The target is the exodeoxyribonuclease 7 small subunit from a Marinimicrobia bacterium: MKNNKKPKNFEDALNELEKLSEMIQNDSTKLEQMVEIFERGTYLSKYCKNKLEDIDEKISLLVKENNIIEEKEIS

The starting binder is an antibody Fv: VH: QVQLVQSGAEVKKPGASVKVSCKASGYTLTDSIMHWVRQAPGQRLEWMGWIFPTYDYAKYSQKFQGRVTITRDTSASTAYMELSSLRSEDTAVYYCAGDSEERPYTGYLGYWGQGTLVTVSS VL: DIQMTQSPSTLSASVGDRVTITCRASQSVSYRLAWYQQKPGKAPKLLIYDASKLQSGVPSRFSGSGSGTEFTLTISSLQPDDFATYYCQQAHRVPQTFGQGTKVEIK

This is the structural model for those sequences.
């Protein structure tokens, strides 16, 4: 069964991933549960990766804007 | 308007089992993790385990491993905790508790049932 | 298991007093600490999470601080509704564990 519920934010996604990791490490976890947990973990990992890429873009824009502002103040 | 409503108080003899229900209303049971916590008279709170209802996966405190079973019925929006081989020291108020909606999956207990007194006496 | 120890066990105070309760963990729990209020016959109520963040609907006179192994709950000006037992709880490692409680009672 595929769980597509979108997390509210990056921190909630990380917290859920931590729980899924604990569940996968348990020796008594059944194969069907492991598949579902792994699928959800893959979804959340992609969500987190996309959020980090968005943050990286914003940091790059802020650095560029900061350099433009500094040049104006010197001139 | 989130509510957790538990089944009523129970009196049991040593060696018996008890099953406490916890019905969630105001949200979907599969939206978070449900915990069970107990409190003996005058004692601190003691975590027993949690269930992740989406995956029907339960994790138990080592202290209760082998005696506790946590389950759910998603169609009834209800979680259950069953404790077997009861002893007098199992006399306590048993709570179901949900993760904080503000910080899900953290183990911070933001929603609490009203508690179920289980008395174990001969 | 991570042991949580609160101090003091009982505290007598008057309305308007500043009240401070401490919680010590046997090993680091980072910032993963919560505070709960419990009144007799009632379920606990979450006050503070992540050591210092106020739960929605909790009065601002409650505040938390600390990280690692030492944490503090402060009530800046005690109100009649605040006479209760307070518990800290770590959520860093399973099993989540609670302190033994601090009873705040009227002087």
């Amino acid at each position: 069964m595929k769980n597509n519920k979108k997390p509210k934010n990056f921190e909630d996604a990380l917290n859920e991933l931590e729980k899924l990791s604990e569940m996968i490490q348990n020796d008594s976890t059944k194969l069907e549960q492991m598949v579902e947990i792994f699928e959800r973990g893959t979804y959340l990992s992609k969500y987190c990766k996309n959020k980090l890429e968005d943050i990286d873009e914003k940091i790059s824009l802020l650095v560029k804007e900061n350099n433009i502002i500094e040049e104006k103040e010197i001139s | 308007q989130v509510q957790l409503v538990q089944s009523g108080a129970e009196v049991k003899k040593p060696g018996a089992s008890v099953k406490v229900s916890c019905k969630a209303s105001g949200y979907t049971l599969t939206d978070s993790i449900m915990h069970w916590v107990r409190q003996a008279p005058g004692q601190r709170l003691e975590w027993m385990g949690w269930i992740f209802p989406t995956y029907d996966y339960a994790k138990y405190s080592q202290k209760f491993q082998g005696r506790v079973t946590i389950t759910r019925d998603t169609s009834a929006s209800t979680a259950y905790m069953e404790l077997s081989s009861l002893r007098s020291e199992d006399t306590a108020v048993y709570y179901c508790a949900g993760d904080s909606e503000e910080r899900p999956y953290t183990g911070y207990l933001g929603y609490w049932g009203q508690g179920t007194l289980v008395t174990v006496s001969s | 298991d991570i042991q949580m120890t609160q101090s003091p066990s009982t505290l007598s105070a008057s309305v308007g007093d500043r009240v401070t309760i401490t919680c010590r963990a046997s090993q680091s729990v980072s910032y993963r600490l919560a505070w709960y209020q419990q009144k007799p016959g009632k379920a606990p109520k979450l006050l503070i999470y992540d050591a210092s963040k106020l739960q929605s609907g909790v009065p601002s006179r409650f505040s938390g601080s600390g990280s690692g192994t030492e944490f503090t709950l402060t009530i800046s000006s005690l109100q009649p509704d605040d006479f209760a037992t307070y518990y800290c709880q770590q959520a860093h490692r399973v099993p989540q564990t609670f302190g033994q409680g601090t009873k705040v009672e009227i002087k």

The site is mostly helical, with hydrophobic Leu20, Met23 and Ile37 among charged and polar residues, and loops supplying Lys5, Lys8 and Asn26. The antibody meets it mainly through its three heavy-chain CDR loops. Antibody residues are marked heavy or light and numbered sequentially along each chain, not by an antibody scheme; all others are the target's. Every structure and binding outcome here is a computer prediction, not a measurement. Each design is built from and compared with the working design, the best so far.

What happens with heavy I33Q, F52M and Y57A?

Predicted binding is about the same, so the starting antibody remains the working design. Heavy Gln33 only grazes Lys19, heavy Ala57 gives up the tyrosine's hydrogen bond to Asn26, and heavy Arg103 loses its salt bridge to Glu11. New contacts may compensate: heavy Met52 reaches Leu20 as well as Met23, and heavy Ala58 makes a backbone hydrogen bond with Asn26.

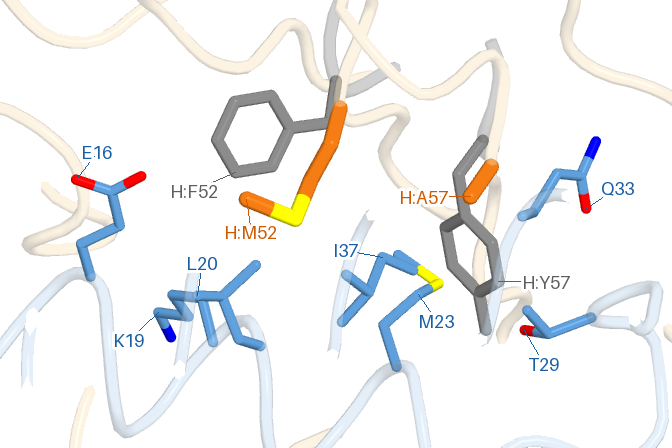
Heavy Y57A and F52M near Leu20 and Met23, with old side chains gray, new ones orange and target residues blue. Each close-up shows one of several predicted models, with close polar atoms joined by dashes; the description keeps to bonds found in a majority of the models.

How do heavy Y55H, Y57V and Y105T fare?

This design is a far poorer predicted binder, with no reliable placement on the target. Heavy Tyr55 in CDR-H2 lay against Leu20, Met23, Glu36, Ile37 and Arg40, heavy Tyr57 against Met23 and Asn26, and heavy Tyr105 in CDR-H3 against Asn15 and Glu16. Shrinking all three probably removes too much contact surface.

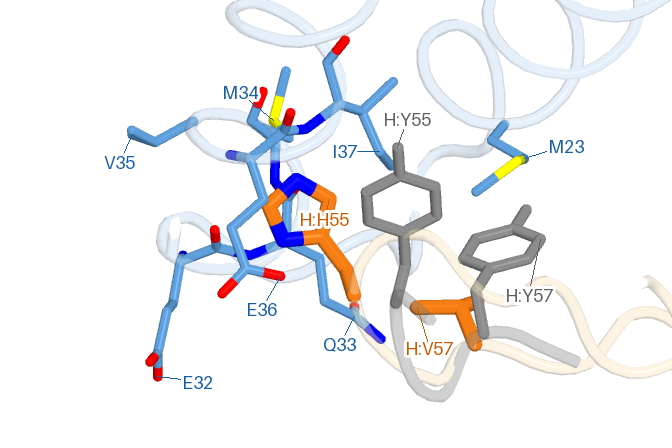
Heavy Y55H and Y57V near Met23 and Ile37, overlaid on the working design's pose.

What about heavy Y57H, P104K and Y105N?

The design is predicted to bind more weakly, and its position is uncertain. Two tyrosines again give way to smaller residues, while heavy Pro104, which rested on Asp12, becomes a flexible lysine. Any of these could contribute.

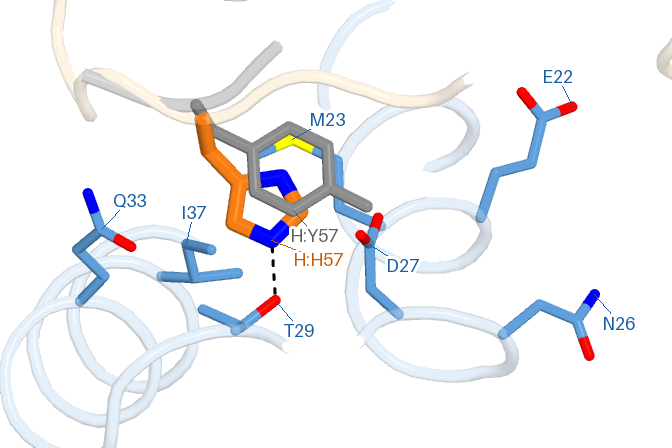
Heavy Y57H near Met23 and Asn26.

What do heavy T54K, Y55F and Y105F do?

They give a better predicted binder, which becomes the working design. Where threonine only brushed Asn3 and Glu36, heavy Lys54 hydrogen-bonds to the Asn3 backbone. Both phenylalanines keep the tyrosines' contacts, including a backbone hydrogen bond with Gln33, so the hydroxyls appear dispensable. Heavy Arg103 no longer packs against Glu11. The gain could come from the new bond, the more hydrophobic rings or both.

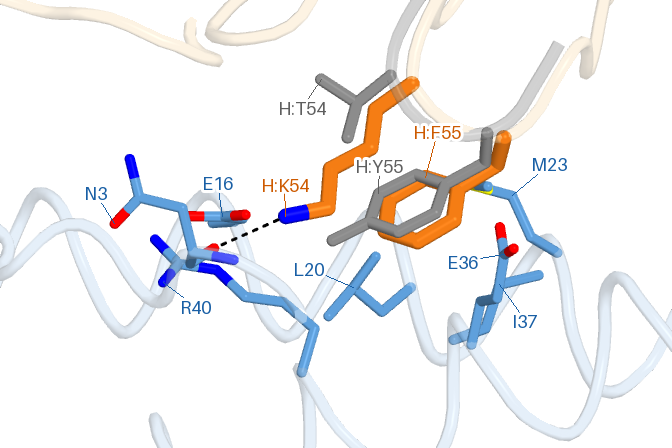
Heavy Y55F and T54K near Asn3, Leu20, Met23 and Ile37.

Where do heavy L29F, D31A and P104D lead?

Predicted binding is much weaker, with no dependable pose. In CDR-H1, alanine removes the acidic heavy Asp31 from Lys5, while heavy Leu29 had no lasting target contact, so enlarging it might disturb the loop itself. The effect of replacing heavy Pro104 beside Asp12 cannot be separated from these.

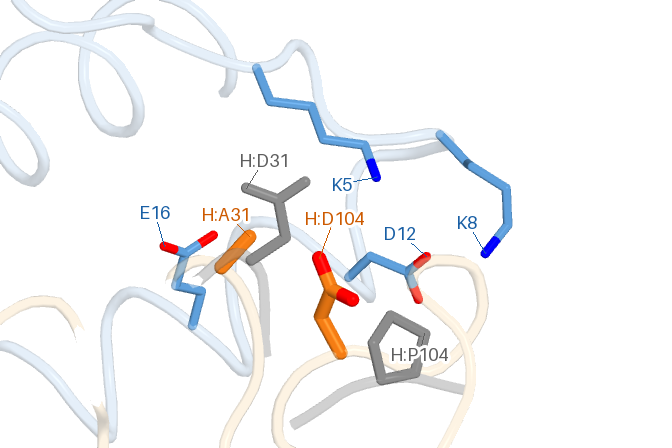
Heavy P104D and D31A near Lys5, Lys8 and Asp12, overlaid on the working design's pose.

What comes of heavy I33E, F55Y and F105H?

The result is a poorer predicted binder. Heavy Glu33 keeps the isoleucine's contact with Lys19 and adds a salt bridge, heavy His105 still meets Asn15 and Glu16, and heavy Tyr55 keeps the phenylalanine's contacts except Arg40. These small shifts hardly explain the drop. All three side chains are more polar, so shedding their water may cost more than the salt bridge repays.

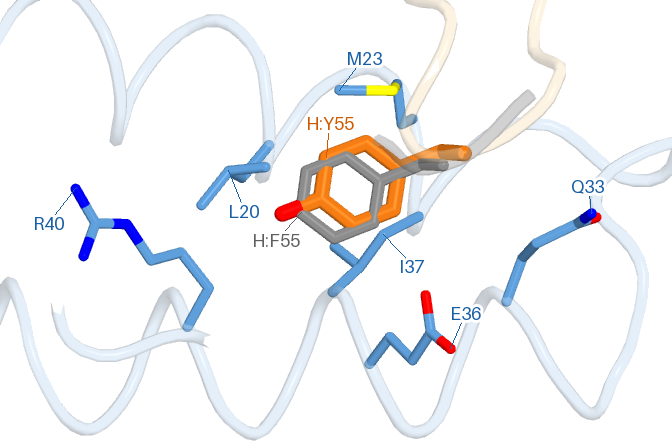
Heavy F55Y near Leu20, Met23, Ile37 and Arg40.

And heavy I33P, F55Y and P104R?

This design is predicted to bind far more weakly and finds no clear position. Proline constrains the backbone where heavy Ile33 met Lys19, and heavy Arg104 brings bulk and positive charge near Lys5 and Lys8. Heavy Tyr55 fitted the starting complex, making it a less likely sole cause.

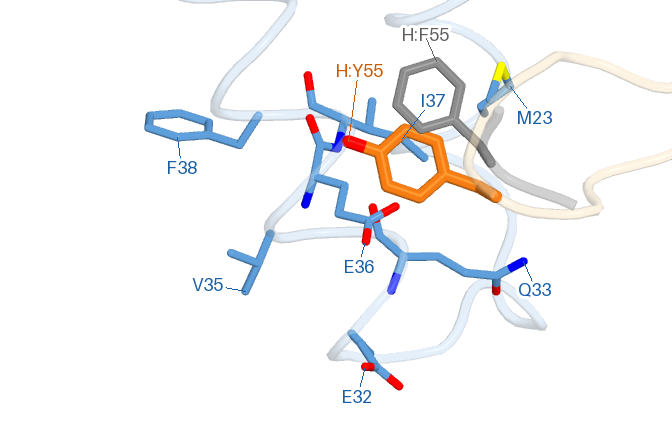
Heavy F55Y near Met23, Glu36 and Ile37, overlaid on the working design's pose.

How does the antibody respond to heavy W50F, E101Q and R103S?

It becomes a much poorer predicted binder, without a trustworthy pose. Heavy Trp50 spanned Lys19 and Met23, which a smaller ring may not manage. Heavy Glu101 made a backbone hydrogen bond with Lys8, and heavy Arg103 only skimmed Glu11, Asp12 and Asn15, but neutralizing both may upset the match of charges.

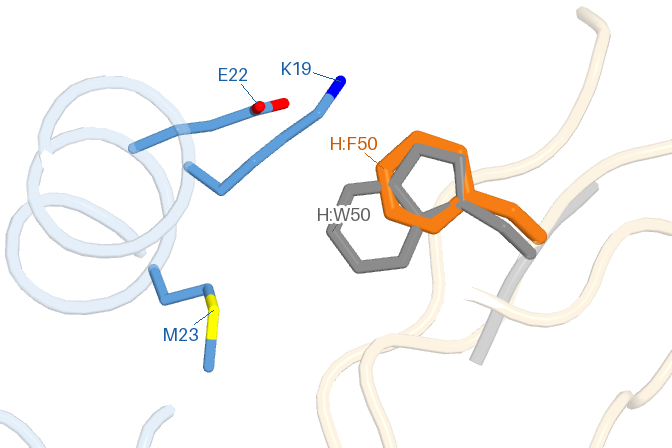
Heavy W50F near Lys19 and Met23, overlaid on the working design's pose.

What if heavy W50F comes with R103Y and F105T?

Much weaker binding is again predicted, and the placement is unresolved. Besides the smaller ring beside Lys19 and Met23, threonine replaces the ring covering Asn15 and Glu16. Both designs with heavy W50F also lose heavy Arg103, so neither isolates the tryptophan's role.

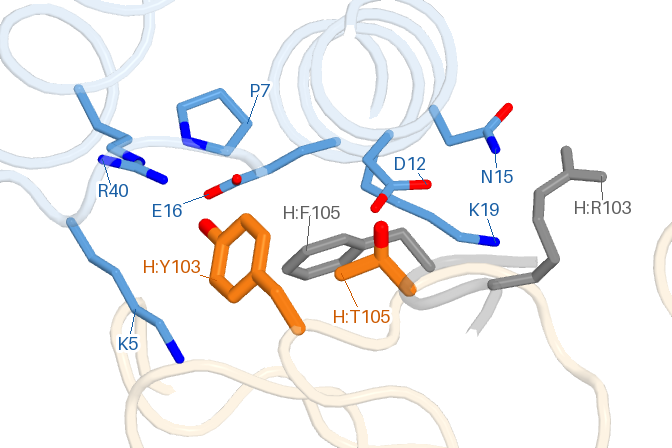
Heavy F105T and R103Y near Asp12, Asn15 and Glu16, overlaid on the working design's pose.

What is the effect of heavy F55Y, R103P and P104L?

The design is a far poorer predicted binder, with no convincing arrangement on the target. Shifting the proline one place earlier may reshape CDR-H3 where it meets Asp12, and it removes a positive charge from an acidic stretch of helix.

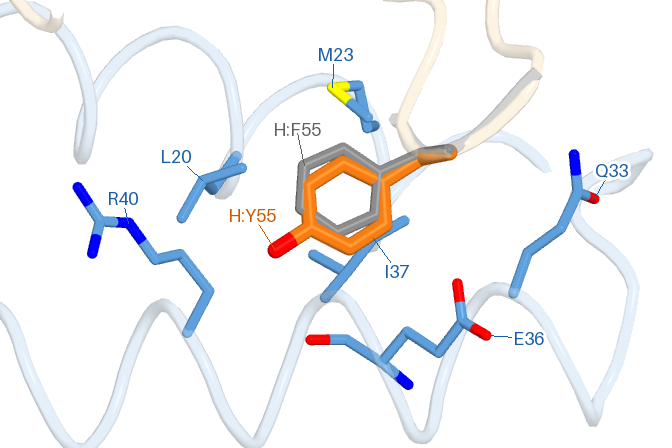
Heavy F55Y near Leu20, Met23 and Ile37, overlaid on the working design's pose.

How about heavy F52E, F55Y and T106S?

Predicted binding weakens sharply, leaving the pose in doubt. Heavy Phe52 lay against Glu16 and Met23, where glutamate would face a like charge and a hydrophobic side chain. That seems more disruptive than trimming heavy Thr106, which scarcely reached Asn15.

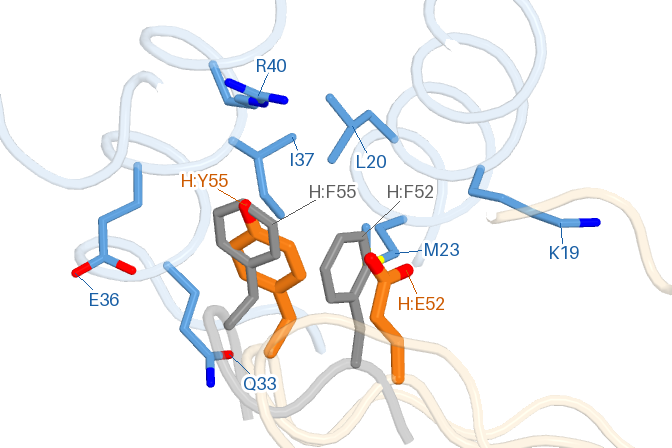
Heavy F55Y and F52E near Leu20, Met23 and Ile37.

What follows from heavy I33G, F52Y and F55Y?

A much poorer predicted binder results, with no settled position. Glycine removes the side chain that met Lys19 and may loosen CDR-H1. The two tyrosines only add hydroxyls to rings beside Met23, and their individual effects are unknown.

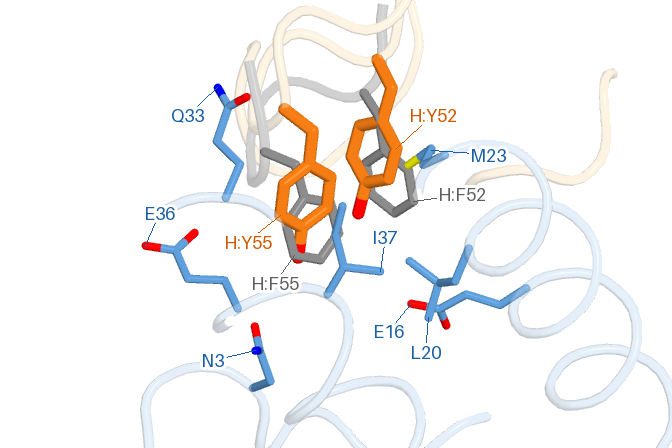
Heavy F55Y and F52Y near Glu16, Met23 and Ile37.

What happens when heavy I33G and P104S join light H92Y?

This design is predicted to bind much more weakly and cannot be placed reliably. The side chains resting on Lys19 and Asp12 both give way to smaller, more flexible residues, plausibly loosening two loops. Light His92 in CDR-L3 had no consistent target contact to explain its part.

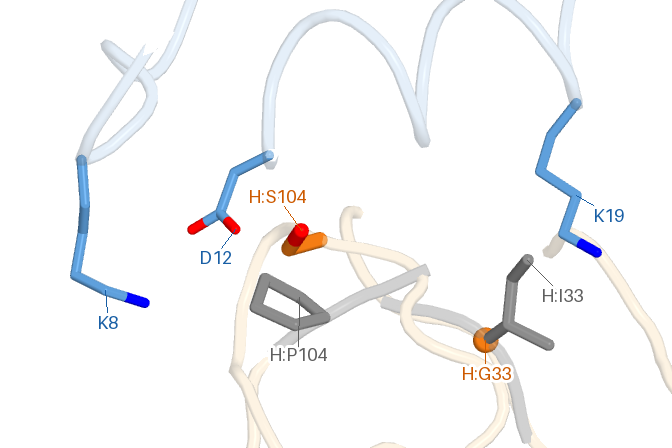
Heavy P104S and I33G near Asp12 and Lys19, overlaid on the working design's pose.

How do heavy F52T, Y57H and P104K compare?

They make a far poorer predicted binder with an uncertain pose. Two rings that covered Met23 are removed or reduced, and histidine may not reach Asn26 as tyrosine did. Heavy Lys104 could also be repelled by Lys5 and Lys8.

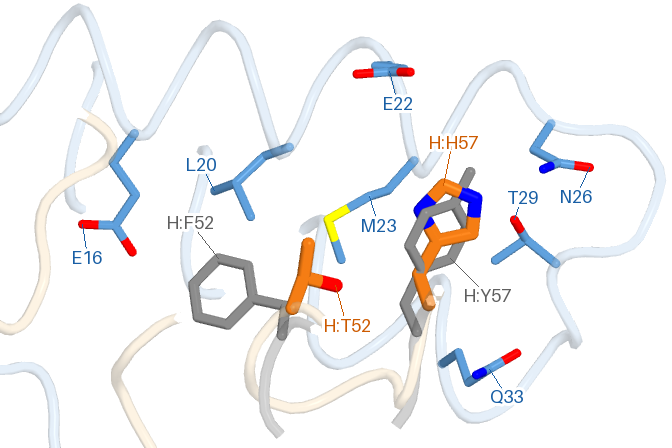
Heavy Y57H and F52T near Glu16, Met23 and Asn26, overlaid on the working design's pose.

What do heavy F55W, Y57H and F105S bring?

Predicted binding is far weaker, and no clear pose emerges. Tryptophan may be too large for the space by Leu20, Met23 and Ile37, but the design also loses the tyrosine at Asn26 and the ring over Asn15 and Glu16.

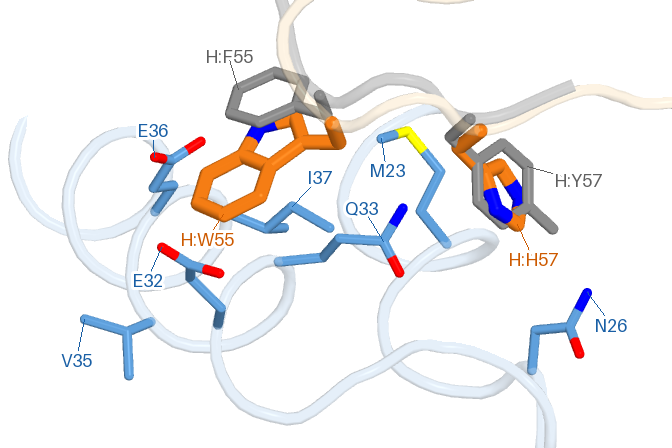
Heavy F55W and Y57H near Met23, Asn26 and Ile37, overlaid on the working design's pose.

What about heavy F52D, R103E and P104R?

The design is a much poorer predicted binder, lacking a credible placement. Repulsion is a plausible reason: heavy Asp52 would approach Glu16, heavy Glu103 would face Glu11 and Asp12, and heavy Arg104 would sit near Lys8.

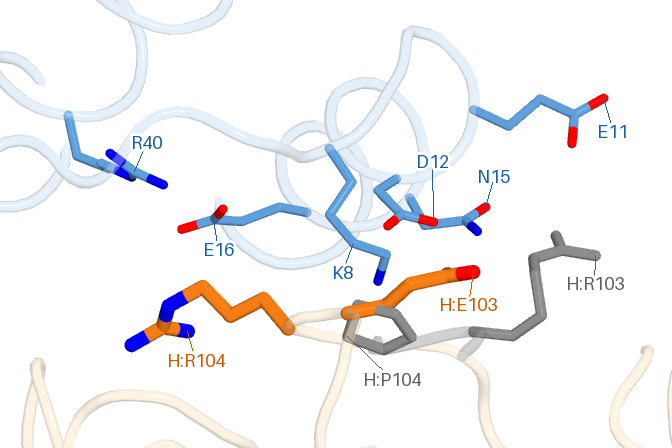
Heavy R103E and P104R near Lys8, Glu11 and Asp12, overlaid on the working design's pose.

How do heavy T28D, F52Y and P104D turn out?

This design is predicted to bind far more tightly and becomes the working design. Heavy Tyr52 keeps the phenylalanine's packing on Glu16 and Met23 and adds a hydrogen bond to Glu16. Where proline simply rested on Asp12, heavy Asp104 forms salt bridges with Lys5 and Lys8 and a backbone hydrogen bond with Asp12. Nearby, heavy Ser100 and Phe105 gain backbone hydrogen bonds with Lys8 and Lys19, respectively. Heavy Asp28, like the threonine before it, makes no lasting contact.

No mutation can be credited alone. Heavy F52Y and P104D each appeared earlier in much poorer predicted binders, so their value seems to depend on the accompanying mutations.

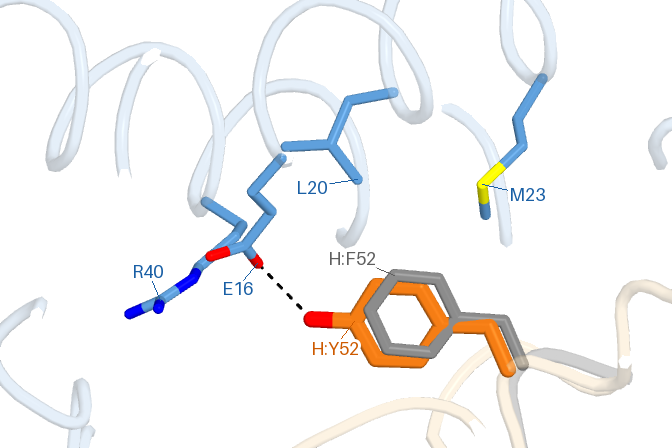
Heavy F52Y near Glu16, Leu20 and Met23.

That design is the best overall, carrying heavy T28D, F52Y, T54K, Y55F, P104D and Y105F. It is a far better predicted binder than the starting antibody, though its modelled interface is only moderately certain.

Its sequence is: VH: QVQLVQSGAEVKKPGASVKVSCKASGYDLTDSIMHWVRQAPGQRLEWMGWIYPKFDYAKYSQKFQGRVTITRDTSASTAYMELSSLRSEDTAVYYCAGDSEERDFTGYLGYWGQGTLVTVSS VL: DIQMTQSPSTLSASVGDRVTITCRASQSVSYRLAWYQQKPGKAPKLLIYDASKLQSGVPSRFSGSGSGTEFTLTISSLQPDDFATYYCQQAHRVPQTFGQGTKVEIK

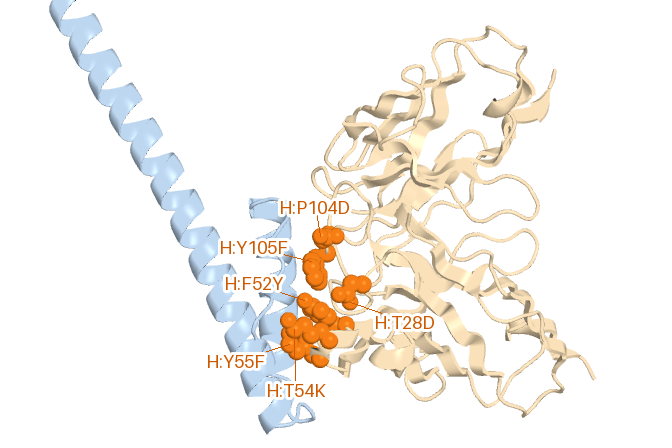
The final complex, with the target pale blue, the binder pale orange and side chains that differ from the start as orange spheres.

So what does this target want from a binder?

The predictions favor aromatic cover around Met23: heavy Phe55 over Leu20, Met23 and Ile37, with heavy Tyr52 and Tyr57 adding hydrogen bonds to Glu16 and Asn26. Heavy Ile33 and Trp50 supply hydrophobic bulk against Lys19, and heavy Phe105 covers Asn15 and Glu16. Around these they favor complementary charges: acidic heavy Asp31 and Asp104 toward the loop lysines, heavy Arg103 toward Asp12 and heavy Lys59 toward Glu22.

They generally disfavor shrinking several rings together, acids at heavy 52, positive charge at heavy 104, and glycine or proline at heavy 33. Because mutations always came in groups, these preferences are inferences from combinations.